Nanobody variants against a Rap1a immunity protein domain

The target is a Rap1a immunity protein domain-containing protein from Paracoccaceae, or possibly one domain of it: MKIRFLAPAALALGLSATLPAHADLVIQGRAAQALQCSALLYMVSDELYSAGYISKGDLDWAQSAAVVMLDHVPGTDEQKAQAMVQRFQKIFATRSLPDLMKEFDKTAPWCKKNFL

The starting binder is a 126-residue nanobody (VHH): EVQLVESGGGVVQPGGSLRLSCAASGFTISDNAMYWYRQAAGIERELIASIVPTGKTIYVKSVKGRFTISRDNSENTMYLQMNSLRAEDTGLYYCAKDKGDDLSFLSLFSHELLYWGQGTLVTVSS

Folding the sequences together gives this model.
């Protein structure tokens, strides 16, 4: 069974309608896929480290790889960081950790191939 | 068959430099993510650097700014330029490749899912 995490485009569109001119970017399509891949890698590696399954060096590498995926996301470094925080909040609101890890394991090869 | 052969290790003083090579055969390095690991005595192998097919490079914090990974696709060889070497950089250095295209990032932490070279020893001593 393969389940992909896709950014809810409707939420991104709704938020951009109410914000100041340079607060948030509307992120769609391939850039939204890259943002999702980056957020999942960051979150899953943090959980694996906290649970003792990977080393600190493994965590450092994974979080650096997640940042490299953000090269596919437009905007300044500050705008990208803001987009990541919003993505973390959406994932926390919609996913249990076991479901997140199972789904990330299934989609991670696609993320690696497309955005690294 | 996939083969990886590391070379370029040796003894160097703190602050010195070395360049490691990883000669690959049986596959094309530019089509694959390639990795450098190191292993100090009594410690598990640790991933320190990688280069992905697009040419993007990824480093762990302990080597970022001091080490540079690169490749020469015409020679099917990956390199690790190590500058500002410290005593804690002493160890056996390995290059590695995933065993399959569809493996997740998690396979990098499960060392049995990688092809390995034999390693090259780097000793940083005063």
């Amino acid at each position: 069974m393969k389940i992909r995490f896709l950014a809810p485009a409707a939420l991104a569109l709704g938020l951009s309608a109410t914000l100041p001119a340079h607060a948030d970017l509307v992120i769609q399509g391939r850039a939204a896929q890259a943002l999702q891949c980056s957020a999942l890698l960051y979150m899953v590696s943090d959980e694996l480290y906290s649970a003792g399954y990977i080393s600190k060096g493994d965590l450092d590498w994974a979080q650096s790889a997640a940042v490299v995926m953000l090269d596919h996301v437009p905007g300044t470094d500050e705008q990208k960081a803001q987009a990541m925080v919003q993505r973390f909040q959406k994932i926390f609101a919609t996913r249990s950790l076991p479901d997140l890890m199972k789904e990330f394991d299934k989609t991670a090869p696609w993320c690696k191939k497309n955005f690294l | 068959e996939v083969q990886l052969v590391e070379s370029g290790g040796g003894v160097v003083q703190p602050g010195g430099s070395l360049r490691l090579s990883c000669a690959a055969s049986g596959f094309t390095i530019s089509d694959n993510a390639m990795y450098w690991y190191r292993q100090a005595a009594g410690i598990e192998r640790e991933l320190i650097a990688s280069i992905v097919p697009t040419g993007k490079t990824i480093y762990v914090k302990s080597v970022k700014g001091r080490f540079t990974i690169s490749r020469d696709n015409s020679e099917n060889t990956m390199y690790l330029q190590m500058n500002s070497l410290r005593a804690e950089d002493t160890g056996l250095y390995y290059c590695a490749k995933d065993k399959g295209d569809d493996l997740s990032f998690l396979s990098l932490f499960s060392h049995e899912l990688l092809y390995w070279g034999q390693g090259t020893l780097v000793t940083v001593s005063s």

The site is mostly helical. It offers the target's nonpolar L41, W61, V68, M69 and F104, along with L116 in a loop, and the charged D60, D71 and K112. The nanobody meets it with framework residues and the binding loops CDR2 and CDR3. Numbering is sequential along each chain and follows no antibody scheme. Every structure and outcome here is a computed prediction, untested by experiment. Each step mutates the baseline, meaning the best design so far, and is compared with it.

The first step, S50Y in CDR2, is predicted to weaken binding. The binder's S50 lies against the target's W61 and hydrogen bonds to it, whereas the tyrosine variant has no reliable modelled pose. A large ring probably does not fit where the small hydroxyl side chain sits, and S50 stays.

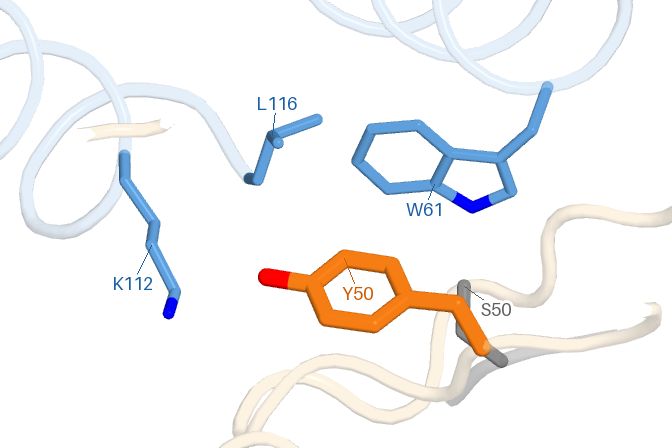
S50Y is shown near the target's W61, K112 and L116, with the old side chain gray, the new one orange and target residues blue. Throughout, dashed lines are the polar contacts of just the one model drawn; the description keeps to bonds found in a majority of the models.

F105T, in CDR3, lowers predicted affinity. The binder's F105 reaches across the target's L41, W61, M69, F104, K112 and L116, a largely hydrophobic patch. With threonine, the binder's placement becomes uncertain. A short, partly polar side chain presumably cannot cover that surface, so the baseline is unchanged.

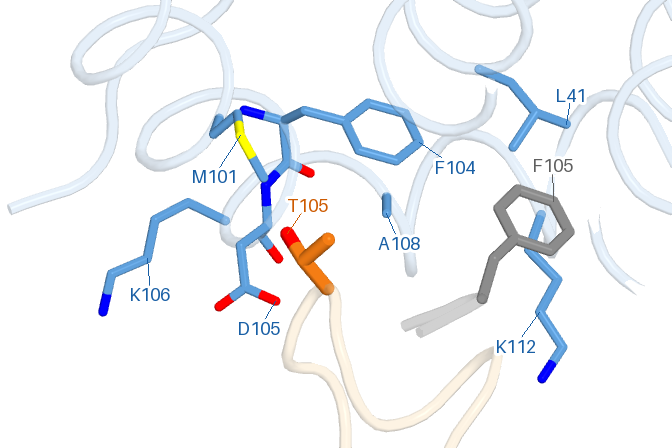
F105T is laid onto the baseline's pose, near the target's L41, F104, A108 and K112.

With I58L in CDR2, the nanobody is predicted to bind more weakly. Its I58 rests on the target's W61, S64, A65 and L116, and the leucine variant cannot be placed with confidence. The two residues are alike in size and hydrophobicity but branch at different carbons, which suggests that shape matters here. Isoleucine is retained.

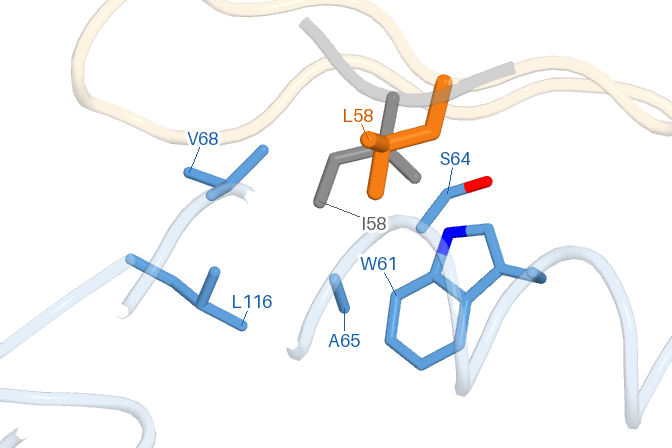
I58L is shown among the target's W61, S64, A65, V68 and L116.

S104G, in CDR3, is predicted to strengthen binding. The serine hydrogen bonds to the target's D105 and touches its P109, while the glycine makes a backbone hydrogen bond to the target's K112. Removing the side chain may let the loop turn its backbone toward the lysine. The gain comes even though the binder's I58 loses contact with the target's L116, and the binder's F109 with the target's D58. This variant becomes the baseline.

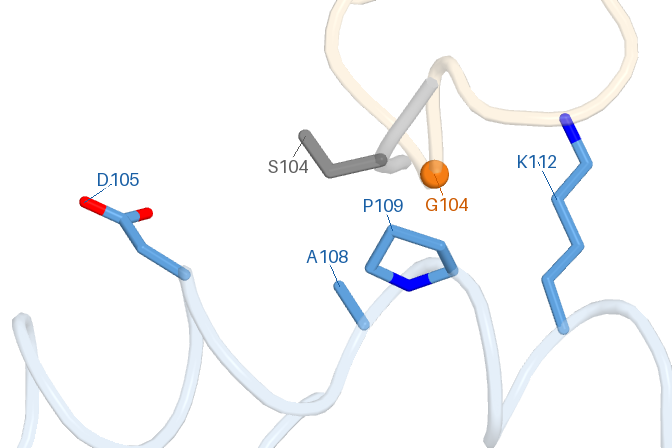
S104G is shown beside the target's D105, A108, P109 and K112.

Further along CDR3, L108G makes predicted affinity fall sharply. The binder's L108 leans on the target's D58 and W61, and with glycine no dependable pose emerges. Glycine offers no side chain to the tryptophan and also loosens the backbone, and either effect could account for the loss. The mutation is dropped.

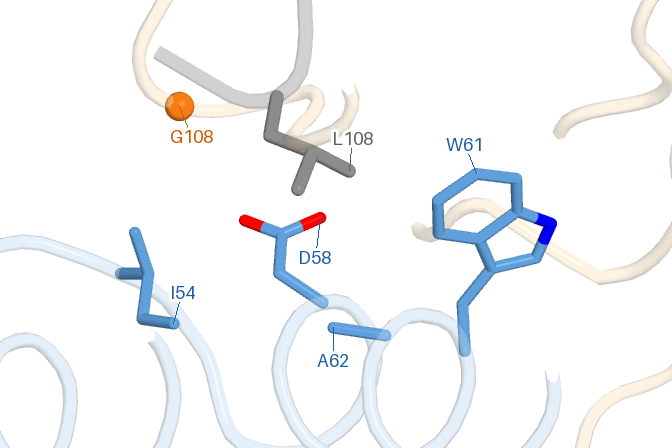
L108G is shown with the target's I54, D58, W61 and A62.

F105L is computed to be strongly unfavorable. Leucine still reaches the target's L41, W61, K112 and L116, but gives up the phenylalanine's contacts with the target's M69, F104 and A108. A new contact between the binder's L106 and the target's D105 does not compensate. Hydrophobicity alone seems insufficient without the breadth of the ring, and F105 stays.

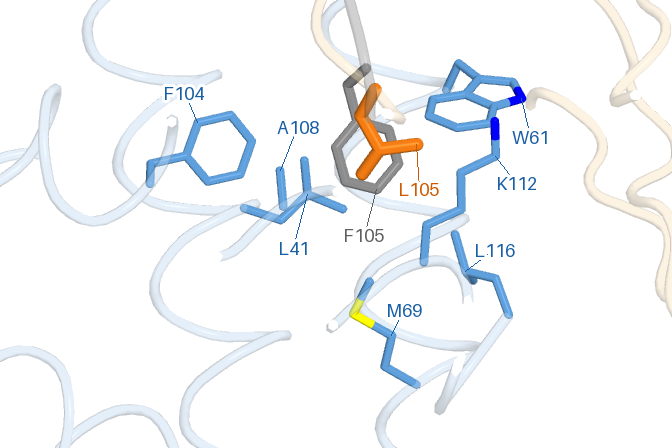
F105L is shown among the target's L41, W61, M69, F104, A108, K112 and L116.

K56N, in CDR2, leaves predicted affinity about the same. Asparagine keeps the lysine's contact with the target's V68 but loses its salt bridge to the target's D71. Meanwhile the binder's T54 and I58 both meet the target's L116, with T54 hydrogen bonding to its backbone. These gains may offset the loss, or the salt bridge may contribute little. The baseline keeps its lysine.

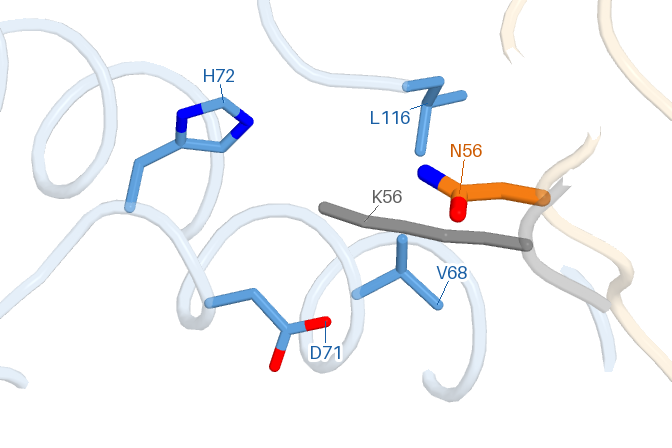
K56N is shown near the target's V68, D71, H72 and L116.

I58D is predicted to weaken binding greatly. In the baseline, the isoleucine sits against the target's W61, S64 and A65, while the aspartate variant has no well-defined position on the target. Burying a carboxylate without a compensating partner costs its favorable interactions with water, a likely penalty on this uncharged patch. The variant is set aside.

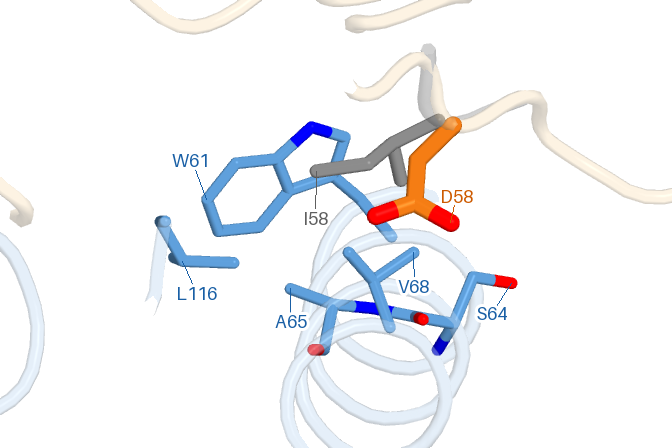
I58D is laid onto the baseline's pose, beside the target's W61, S64, A65, V68 and L116.

The F105V variant is predicted to bind far more weakly. The ring's broad contact with the target, including M69 and F104, gives way to a complex too uncertain to interpret. Valine is nonpolar but shorter even than leucine, so the result fits the idea that this position needs reach. Phenylalanine remains.

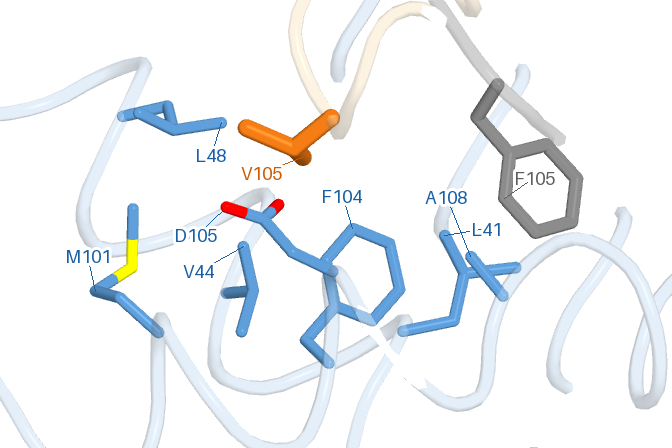
F105V is overlaid on the baseline's pose, with the target's L41, V44, L48, F104 and A108.

D102G, in CDR3, gives a much lower predicted affinity. The binder's D102 only grazes the target's P109, yet the glycine variant cannot be reliably positioned. The contacts do not explain this result. The aspartate may help hold the loop in shape, and it is kept.

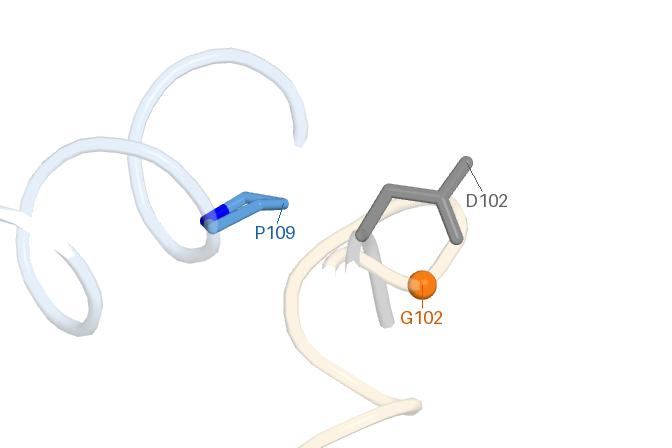
D102G is shown next to the target's P109.

With F105P, predicted affinity falls steeply. Proline removes the ring that spans the target's hydrophobic patch around L41, M69 and F104, and the modelled complex is no longer trustworthy. Its backbone restriction may add to the harm, but the missing ring is what all the substitutions here share. The baseline stands.

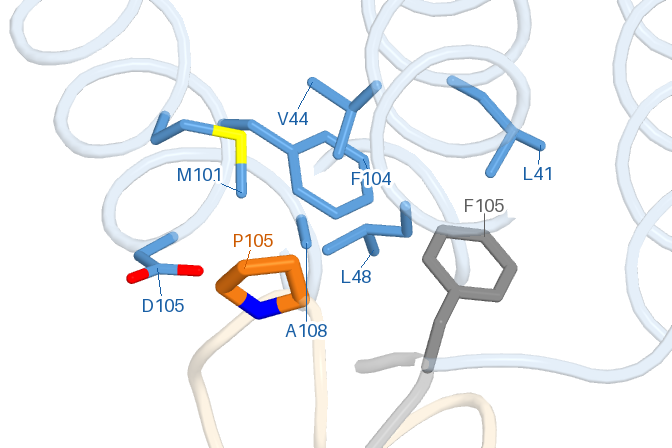
F105P is placed on the baseline's pose, near the target's L41, V44, L48, F104 and A108.

D98E, in CDR3, is computed to be roughly neutral. Glutamate preserves the aspartate's salt bridge with the target's K112, so the extra length appears to be tolerated. Elsewhere, the binder's I58 regains the target's L116, while the binder's K56 loses its salt bridge to the target's D71. The baseline keeps D98.

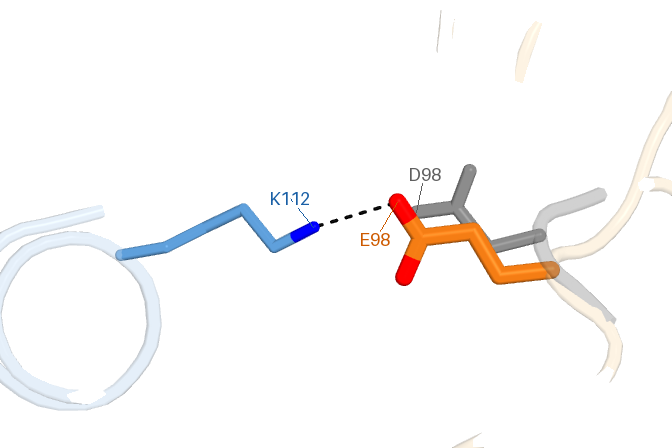
D98E is shown with the target's K112.

G104Y is predicted to weaken binding by a wide margin. The glycine's backbone hydrogen bonds to the target's K112, and with tyrosine there is no credible pose to inspect. Glycine ranks above serine and far above tyrosine, which suggests that the loop needs either very little bulk here or a backbone conformation that glycine adopts easily. G104 stays.

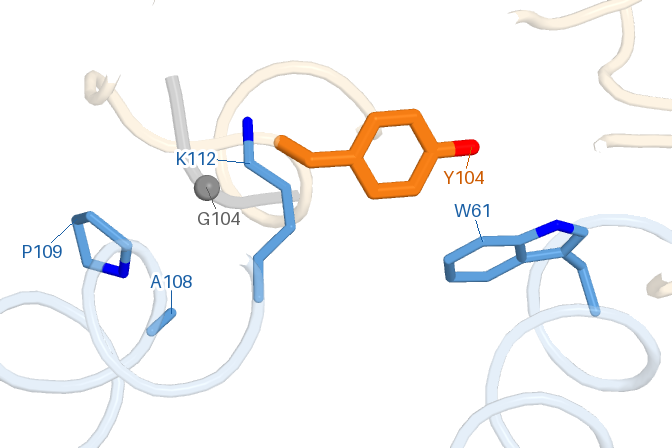
G104Y is shown near the target's W61, A108, P109 and K112.

D98Q makes little difference to predicted affinity. The salt bridge to the target's K112 becomes a hydrogen bond, so a polar partner seems to suffice without a charge. The binder's L106 and F109 gain contacts with the target's F104 and D58, respectively. In exchange, hydrogen bonds are lost from the binder's Y35 and G104 to the target's K112, and from the binder's Y59 backbone to the target's S64. The mutation is not carried forward.

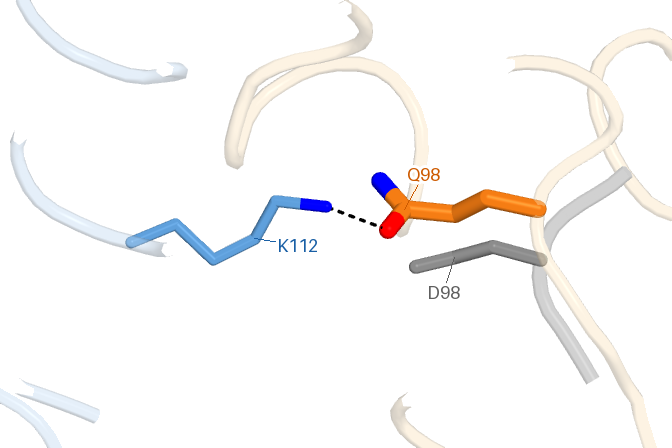
D98Q is shown beside the target's K112.

With L108P, predicted affinity rises. Proline keeps the leucine's contact with the target's W61 and lets go of the target's D58. Its neighbors shift too: the binder's F105 reaches the target's C111, its L106 meets the target's F104, and its S107 hydrogen bonds to the target's K112. The binder's V60, F105 and F109 lose contact with the target's D60, W61 and L48, respectively. Proline may fix CDR3 in a useful shape while still offering a nonpolar surface, neither of which glycine can do. The baseline now carries S104G/L108P.

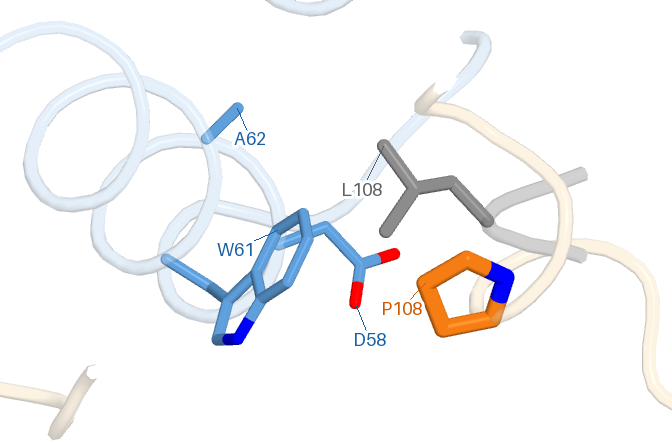
L108P is shown with the target's D58, W61 and A62.

A33I, in CDR1, is computed to be favorable. Alanine scarcely reaches the target's K112, whereas isoleucine lies against both that lysine and the target's L116. The larger side chain plausibly fills spare room, helped by the hydrocarbon stem that lysine carries beneath its charged tip. The binder's Y35 trades its hydrogen bond to the target's K112 for contact with the target's W61. In the framework, V60 settles against the target's G57 and D60, and the binder's K61 loses a backbone hydrogen bond to that aspartate. The baseline becomes A33I/S104G/L108P.

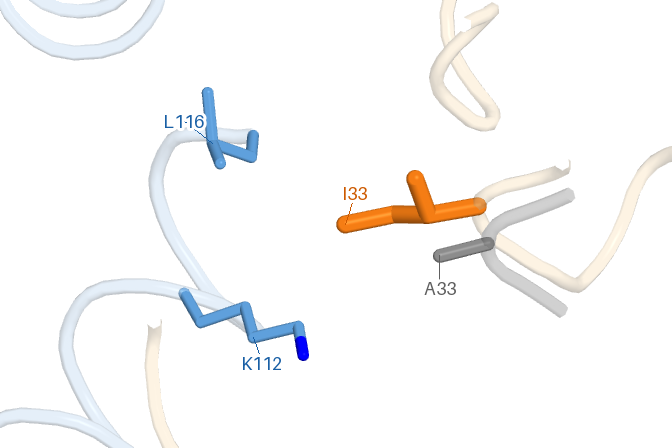
A33I is shown next to the target's K112 and L116.

S107W, in CDR3, lowers predicted affinity substantially. The serine's hydrogen bond to the target's K112 is replaced by tryptophan packing against the target's W61, K112 and L116, and the binder's D102 and F109 gain the target's P109 and L48, respectively. However, the binder's G104 loses its backbone hydrogen bond to the lysine, its F105 leaves the target's L41, and its V60 leaves the target's D60. The bulky ring probably displaces the loop, so that the new contacts cost more valuable ones. S107 is kept.

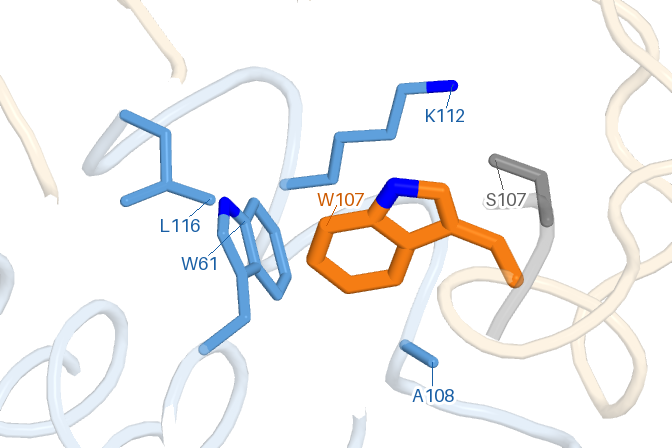
S107W is shown among the target's W61, A108, K112 and L116.

The best design overall is A33I/S104G/L108P, which has a confidently modelled interface and is predicted to bind far more tightly than the start: EVQLVESGGGVVQPGGSLRLSCAASGFTISDNIMYWYRQAAGIERELIASIVPTGKTIYVKSVKGRFTISRDNSENTMYLQMNSLRAEDTGLYYCAKDKGDDLGFLSPFSHELLYWGQGTLVTVSS

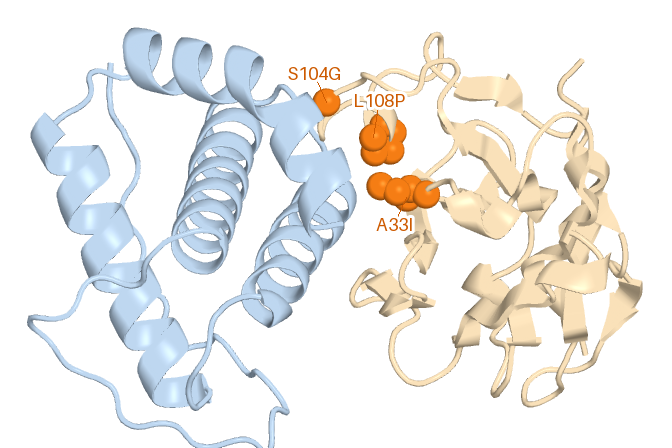
The whole final complex is shown with the target pale blue, the binder pale orange and the side chains changed by A33I/S104G/L108P as orange spheres.

Against this target, the predictions favor a binder that covers the hydrophobic patch around the target's L41, M69 and F104 with phenylalanine at position 105. Leucine, valine, threonine and proline all fall short there. Around the target's W61, they favor a close fit from the binder's small, hydrogen-bonding S50, its branched, nonpolar I58 and its rigid P108.

Around the target's K112, the predictions favor isoleucine at binder position 33, which also reaches the target's L116, together with glycine at 104 and a small hydrogen-bonding serine at 107. The salt bridges tested appear more negotiable: binder position 98 accepts aspartate, glutamate or glutamine, and position 56 accepts lysine or asparagine. The binder changes computed to be unfavorable, beyond losing F105, are large aromatics at 50, 104 or 107, leucine or a negative charge at 58, and glycine at 102 or 108.